Shaping a nanobody against a fungal cofilin

A methionine on a surface helix, with a greasy side chain suited to hydrophobic partners, lay at the centre of the site on this target, the actin-binding protein cofilin from Sordariomycetes. All structures and binding effects described here were predicted by computation, and none was measured.

Target sequence: MSIPSGVQIKDECITAVNELRSRRDANKPRYVIYKISDNGQSVVVDETSSDKNYEGFLNKLASATDDKGKPAPRYAAYDVEYDLGEEGKRISTAFISWVPSGSSIKSRMVYASTKEQLNKALNLPVSIHADDLDDIEWHSVVRRVSRGRV

Starting nanobody: QVQLVESGGGLAKPGGSLRLSCVATGTIDDIIQMGWYRQAPGKDRELVAEIVLGVFISYADSVKGRFTISRDDAKNAVYLQMSDLKSEDTAVYYCNIGMVDDETGRDNPDNYWGQGTRVTVSS

Predicted starting complex, target first:
């Protein structure tokens, strides 16, 4: 009988993305940031926010550090709202895998090996990998979720 | 400089148990893999169990359900709990630990091996 292996996705991670997609009130989250716990065993919610300031979101990713003060990877689910003009506004949830180049080799390996499991569990079809903030500047993200329509 | 100190081998009877321990000492970088290999006389060294990235555990088919690998990060240690021992488990068991050094940026781990601890299972 083999022992289950891999990083465990905590139930809170699923709850958070479900609230992001289904909630309609003023407290609807705009994004969820996820991290792998310090002991490497679980994916947990790092932060949720209803703040619509995208640059603020990027600053939170760029400011994330590990226990040694190095840049740290994160995942995120972000509700991208964009305008198609006459066709109206759309919201599309993007999965972002943030793996900054200055992060430790081990953390990059752990986040890379866990990415597909988490994305599948969150059921987010648009997946964006970034090792630099330019990879996820606003226009780039909108272009990805809109399939080039804007 | 890294050294691995193994302990816990010895003589066991079929159906018995042993617990192997391996402690890494010296300049310990980021450990990305810890494992146990074994080599019976006249055979190639084979993987018994390993933990990769602290969470991905795998076992050789021949030991599944009987052996359990575990780790203690505070001690830089890896353990092998061996239960329901069989004569075919007789071998020299080697601890293996892979480490990466963030300063070099190289993803290829440096591998370290213990001296081996003998396990003999006989009636």
């Amino acid at each position: 009988m083999s022992i289950p292996s891999g990083v465990q996705i905590k139930d809170e991670c699923i709850t958070a993305v479900n609230e992001l997609r289904s909630r309609r009130d003023a407290n609807k989250p705009r994004y969820v940031i996820y991290k792998i716990s310090d002991n490497g065993q679980s994916v947990v919610v790092d932060e949720t926010s209803s703040d619509k300031n995208y640059e603020g979101f990027l600053n939170k990713l760029a400011s994330a550090t590990d226990d040694k003060g190095k840049p740290a990877p994160r995942y995120a689910a972000y509700d991208v709202e964009y305008d198609l003009g006459e066709e109206g506004k759309r919201i599309s949830t993007a999965f972002i895998s943030w793996v900054p180049s200055g992060s430790s080799i081990k953390s990059r390996m752990v986040y890379a090996s866990t990415k597909e499991q988490l994305n599948k569990a969150l059921n987010l079809p648009v997946s964006i990998h970034a090792d630099d903030l330019d990879d996820i500047e606003w226009h780039s993200v909108v272009r990805r979720v809109s399939r080039g329509r804007v | 400089q890294v050294q691995l100190v193994e302990s816990g081998g010895g003589l066991a009877k079929p159906g018995g148990s042993l617990r192997l321990s391996c402690v890494a000492t010296g300049t310990i970088d980021d450990i990305i893999q810890m494992g146990w290999y074994r080599q019976a006389p006249g055979k190639d060294r084979e993987l018994v169990a390993e933990i990769v990235l602290g969470v991905f555990i795998s076992y050789a088919d021949s030991v599944k359900g009987r052996f359990t690998i575990s780790r203690d990060d505070a001690k830089n240690a890896v353990y092998l709990q061996m239960s329901d021992l069989k004569s075919e488990d007789t071998a020299v068991y080697y601890c293996n630990i892979g480490m990466v050094d963030d300063e070099t940026g190289r993803d290829n781990p440096d591998n370290y091996w213990g001296q081996g601890t003998r396990v003999t299972v006989s009636s």

Numbering is sequential along each chain and follows no antibody scheme. In the starting model, target M109 met binder I32 from CDR1 and L53 from CDR2. CDR2 also ran alongside target G6 and Q41, while CDR3 covered target S104 and I105. Each variant was made from, and compared with, the best design so far, called the working design.

1. Y59L+R106Y changed binder Y59 in CDR2, which rested against target I3, and R106 in CDR3, which grazed target I105. The pair was expected to reduce affinity sharply. No reliable binding pose emerged, so new contacts could not be assigned. Leucine may have lacked the reach of the tyrosine ring, but either substitution could have been responsible.

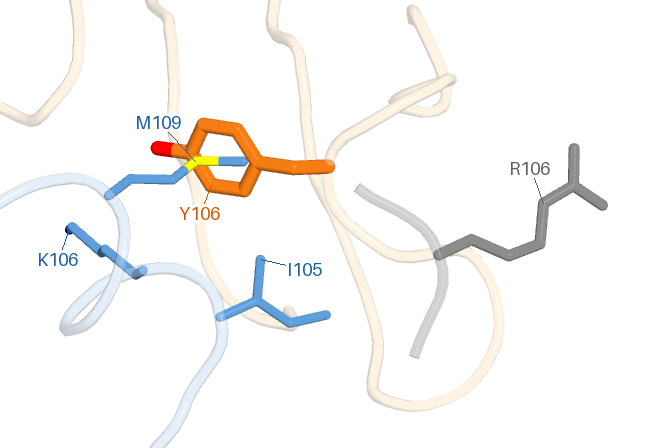
R106Y near target I105, K106 and M109, with the variant laid onto the earlier pose, the old side chain gray, the new one orange and target residues blue. Each close-up shows one of several predicted models, with close polar atoms joined by dashes; a bond that most other predictions lack is treated as absent in the text.

2. D107I+D110E altered two CDR3 aspartates. Binder D107 lightly touched target I105, R108 and M109, whereas D110 had no lasting partner. This variant was expected to enhance affinity and became the working design. I107 only brushed target M109; elsewhere, binder D102 gained a salt bridge to target K70, and binder I32 lost its packing on M109. Removing a charge beside a hydrophobic patch may have helped, although the substitutions were not tested separately.

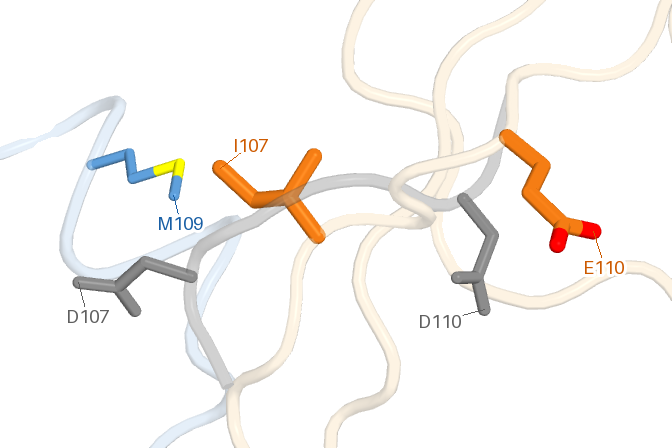
D107I+D110E with target M109, the old binder laid onto the new pose.

3. G54Y+F56Q fell in CDR2, where the G54 backbone hydrogen-bonded to target Q41 and F56 lay against target G6 and S113. A large loss of affinity was predicted, and the nanobody could not be placed with confidence. Glycine permits turns that other residues resist, and glutamine lacks a broad nonpolar face, so either change might have unsettled the loop.

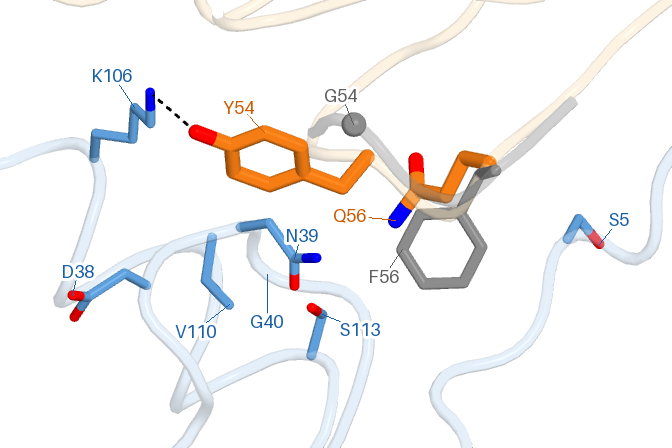
G54Y+F56Q among target S5, D38, N39, G40, K106, V110 and S113.

4. Q33N+V52I made conservative changes in CDR1 and CDR2, at positions without persistent target contacts. Affinity was expected to rise, and both substitutions were carried forward. Neither new residue engaged the target. However, binder I32 regained target M109 and binder I107 settled against target I105, while the salt bridge to target K70 and a hydrogen bond from binder R71 to the target N39 backbone disappeared. The benefit was plausibly indirect, arising from how the loops sat.

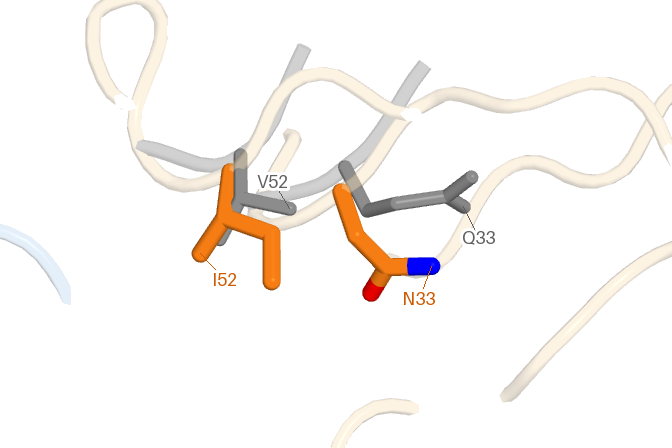
Q33N+V52I, with no target residue close enough to be drawn.

5. I32D+G105L replaced binder I32, which nestled against target K106 and M109, and binder G105 in CDR3, which skimmed target I105. Together they were expected to reduce affinity greatly, and the model gave no dependable pose. Burying aspartate against methionine would carry a desolvation cost, even with a lysine nearby. Leucine might also have restricted the CDR3 backbone.

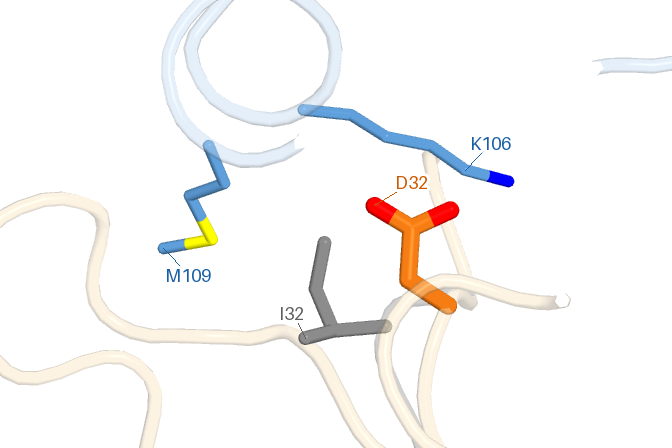
I32D beside target K106 and M109, the variant laid onto the earlier pose.

6. F56I+R106E exchanged the binder ring covering target G6 and S113 and the arginine at the edge of target I105. Predicted affinity fell steeply, with no trustworthy pose to inspect. Isoleucine is hydrophobic, but its branched shape may have fitted these small target residues less well than a flat ring. The charge reversal in CDR3 was another possible cause.

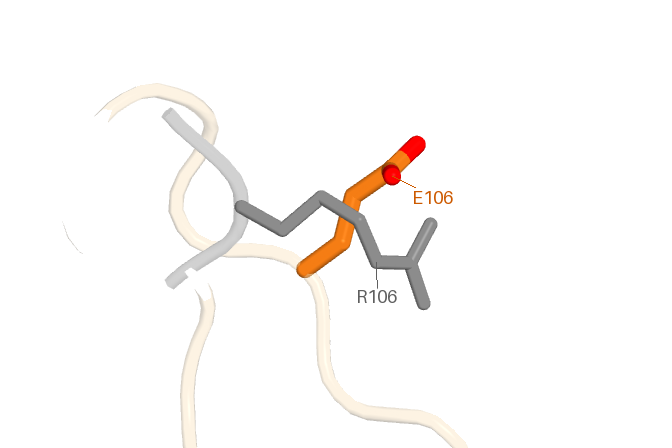
R106E, the variant laid onto the earlier pose, with no target residue near enough to draw.

7. F56S+I57K changed neighbours in CDR2: F56, on target G6 and S113, and I57, in marginal contact with target S5. The variant was expected to reduce affinity. S56 lay against target P4 instead, and K57 found no steady partner. Binder R71 recovered its bond to target N39, but binder V55 lost its backbone hydrogen bond with target G6. The ring may have helped hold those two backbones together.

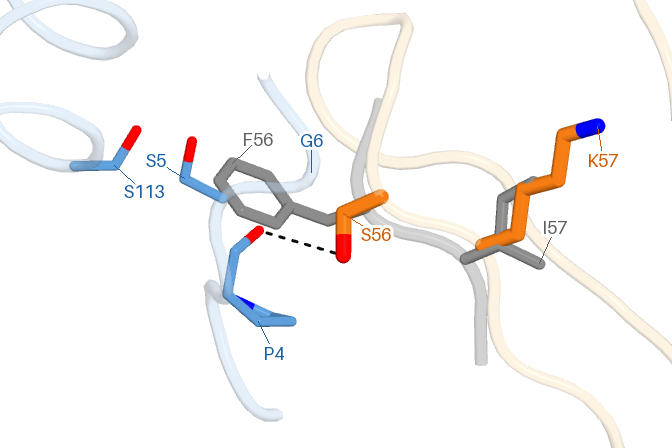
F56S+I57K with target P4, S5, G6 and S113.

8. I31K+F56G involved binder I31 in CDR1, whose backbone hydrogen-bonded to target K106, and again the ring over target G6 and S113. Much weaker binding was predicted, and no pose was convincing. Glycine left no side chain to cover that surface, while the added lysine may have been repelled by target K106.

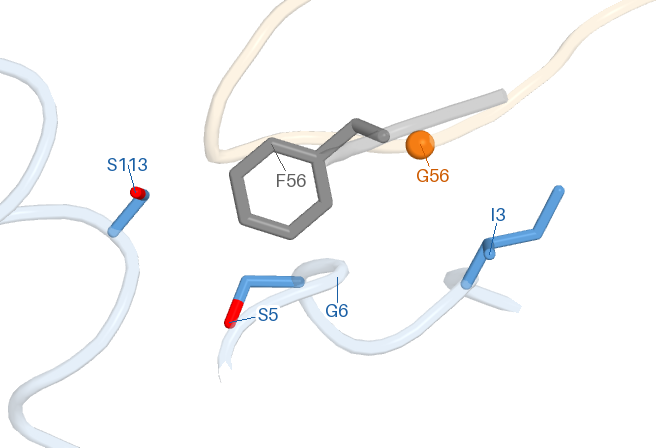
F56G with target I3, S5, G6 and S113.

9. M99E+N108D placed acidic residues at two CDR3 positions that had no stable contact with the target. This was expected to reduce affinity substantially. Neither acid found a target partner. Binder D102 gained the salt bridge to target K70, but binder G54 and V55 lost their backbone bonds to target Q41 and G6. A change in CDR3 thus seemed to loosen CDR2, by a route the contacts did not reveal.

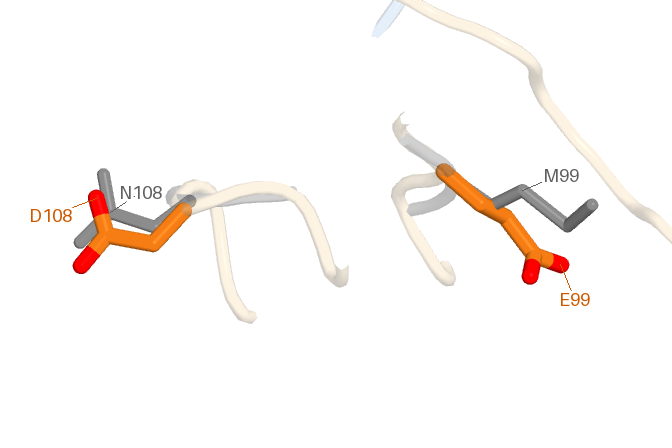
M99E+N108D, with no target residue within drawing distance.

10. I32E+F56Q put polar side chains in place of binder I32, against target K106 and M109, and F56, against target G6 and S113. Lower affinity was expected. The nanobody adopted a different pose, with E32 against target R21 and Q56 just reaching target N18. Losing hydrophobic contacts in both loops probably made the original site less attractive.

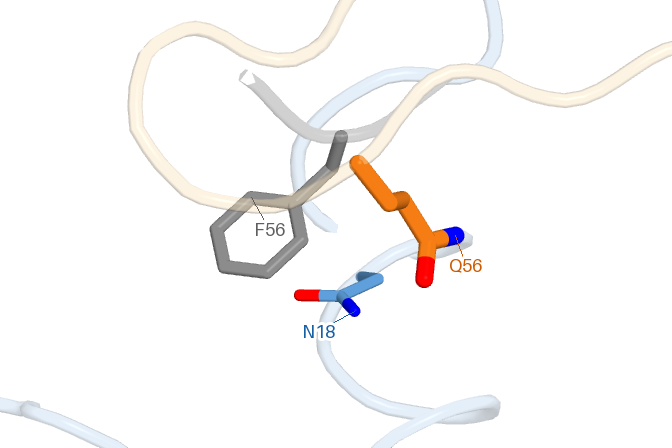
F56Q near target N18, the old binder laid onto the new pose.

11. I52V+N111R restored the original valine in CDR2 and added an arginine to CDR3, where neither outgoing residue touched the target consistently. Affinity was expected to stay about the same, and the working design kept I52 and N111. The new residues also made no lasting contacts. Both positions appeared tolerant of these changes, unless opposing effects cancelled.

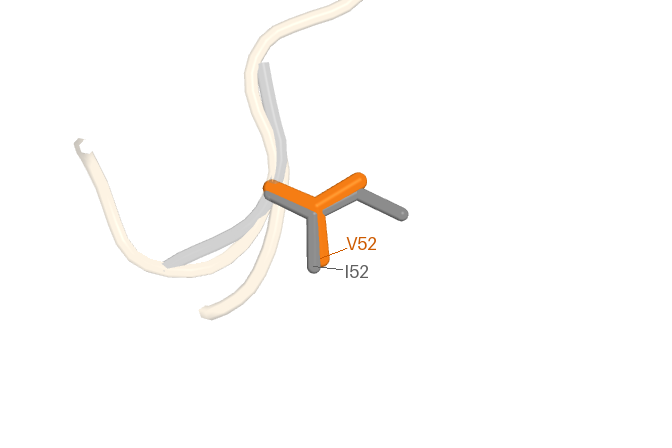
I52V, with no target residue close enough to appear.

12. D30W+V55T changed binder D30, which formed a salt bridge with target K68 and leaned on K106, and binder V55, which bonded to the target G6 backbone and fitted among G6, V7 and Q41. The prediction was a severe drop in affinity, without a reliable pose. Tryptophan could not replace the charge pairing, and threonine, though shaped like valine, brought a hydroxyl that may have been costly to bury.

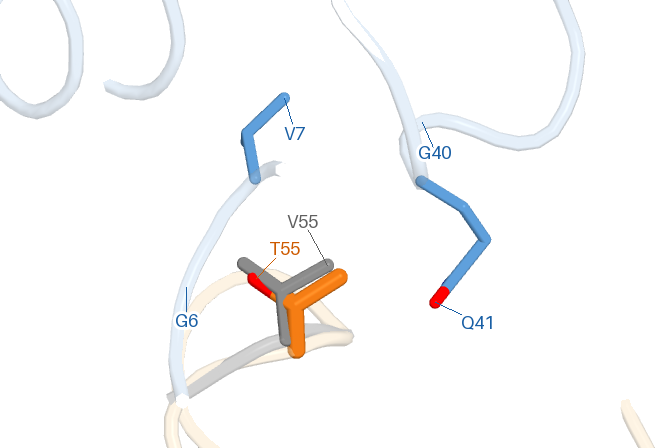
V55T among target G6, V7, G40 and Q41, the variant laid onto the earlier pose.

13. I31V+I57A shortened two binder isoleucines, the first bonded through its backbone to target K106 and the second grazing target S5. The pair was expected to reduce affinity markedly. V31 kept the bond, and A57 faintly touched target I3. Binder G54 lost its bond to target Q41, while binder R71 gained one to target N39. The larger side chains may have supported the loops, though these contact changes hardly explained so large an effect.

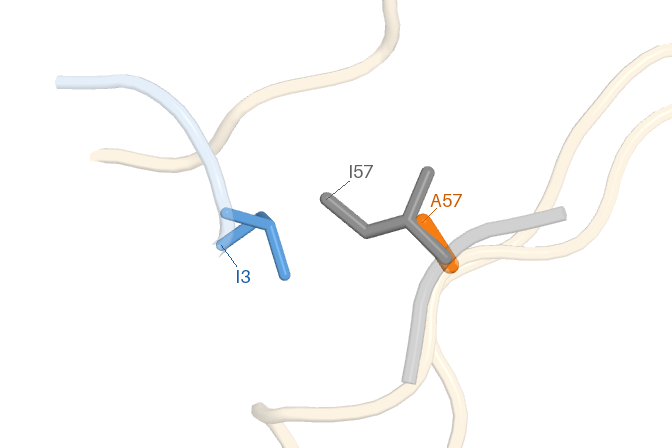
I57A near target I3.

14. F56Y+I107Y introduced tyrosines at binder F56, over target G6 and S113, and binder I107, against target I105. The combination was expected to enhance affinity and became the working design. Y56 preserved the ring's packing and added a hydrogen bond to target S113. Y107 spanned target I105 and M109 and hydrogen-bonded to target R108. Tyrosine seemed to suit both places by pairing a packing surface with a polar tip, but the credit could not be divided.

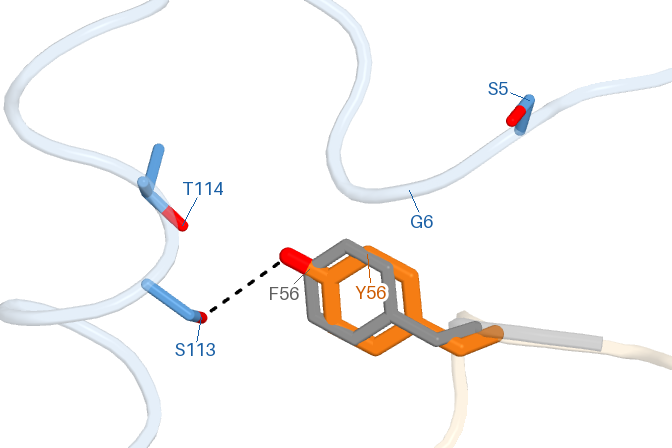
F56Y with target S5, G6, S113 and T114.

15. Y56Q+D102E replaced the binder tyrosine engaging target G6 and S113, and lengthened binder D102, which touched target S104 and hydrogen-bonded to the I105 backbone. Affinity was expected to fall considerably. E102 retained those contacts and added packing on target I105, but Q56 only skimmed target S5 and S113, and binder V55 lost its bond to target G6. This pattern pointed to the missing ring as the likelier cause.

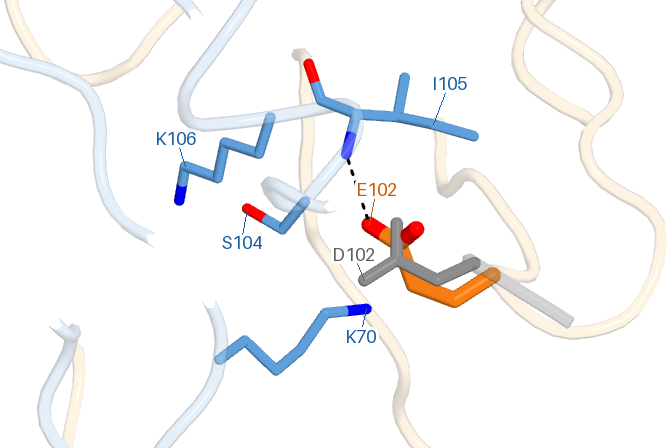
D102E with target K70, S104, I105 and K106.

16. L53A+D102Y altered binder L53, seated on target M109 and V110, and the CDR3 aspartate beside target S104 and I105. A major reduction in affinity was predicted, and the binding pose was uncertain. Alanine probably left the hydrophobic helix face poorly covered, while tyrosine removed a carboxylate well suited to accepting a backbone hydrogen bond at the start of a helix.

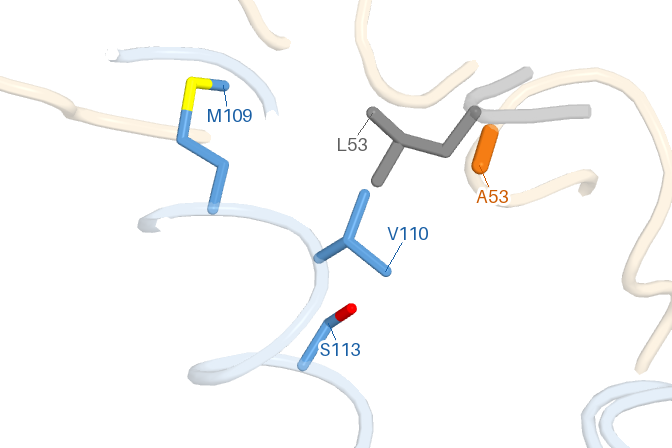
L53A facing target M109, V110 and S113.

17. L53I+Y107H changed the binder leucine on target M109 and V110, and the tyrosine that covered target I105 and M109 and bonded to R108. The variant was expected to reduce affinity strongly. No credible pose was found. Isoleucine branches closer to the backbone than leucine, and histidine is smaller and more polar than tyrosine, so either might have spoiled the fit around target M109.

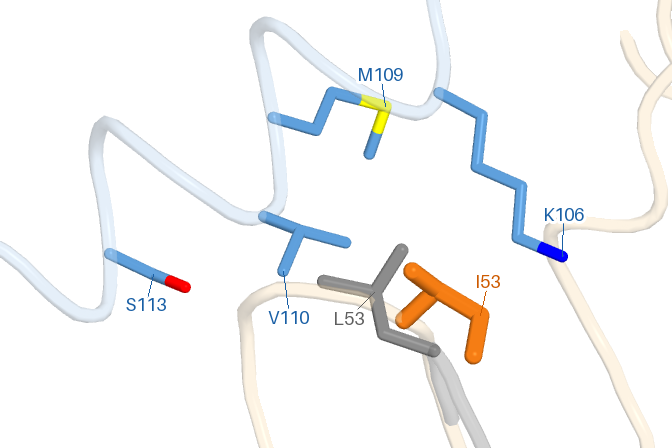
L53I facing target K106, M109, V110 and S113.

The best design overall was variant 14, carrying Q33N+V52I+F56Y+D107Y+D110E relative to the start. It was expected to bind far more strongly than the starting nanobody, although confidence in its modelled interface was only moderate.

Final nanobody: QVQLVESGGGLAKPGGSLRLSCVATGTIDDIINMGWYRQAPGKDRELVAEIILGVYISYADSVKGRFTISRDDAKNAVYLQMSDLKSEDTAVYYCNIGMVDDETGRYNPENYWGQGTRVTVSS

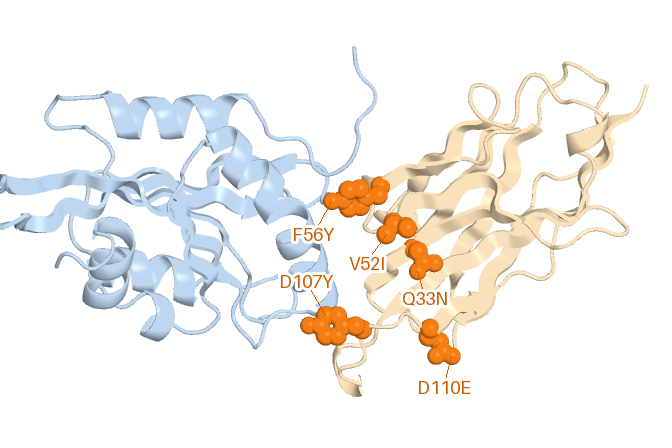
The whole final complex, with the target pale blue, the binder pale orange and side chains that differ from the start as orange spheres.

Against this target, the predictions favored hydrophobic cover for the helix bearing I105, M109 and V110, supplied by binder I32, L53, V100 and Y107, the last also bonding to target R108. They favored an aromatic ring at binder position 56, where tyrosine could also bond to target S113, and the retention of binder G54 and V55, whose backbones held target Q41 and G6. Around this core, acidic binder residues at 30 and 102 met target K68 and the I105 backbone, while the binder I31 backbone engaged target K106.

The predictions disfavored variants that removed the ring at binder position 56, put an acid at 32, or shrank or reshaped L53, although each of these changes came with a second substitution. Trimming binder I31 and I57 together, or adding acids at 99 and 108, also fared poorly. Above all, they favored keeping the CDR2 backbone bonds, whose loss accompanied lower predicted affinity even when new polar contacts formed elsewhere.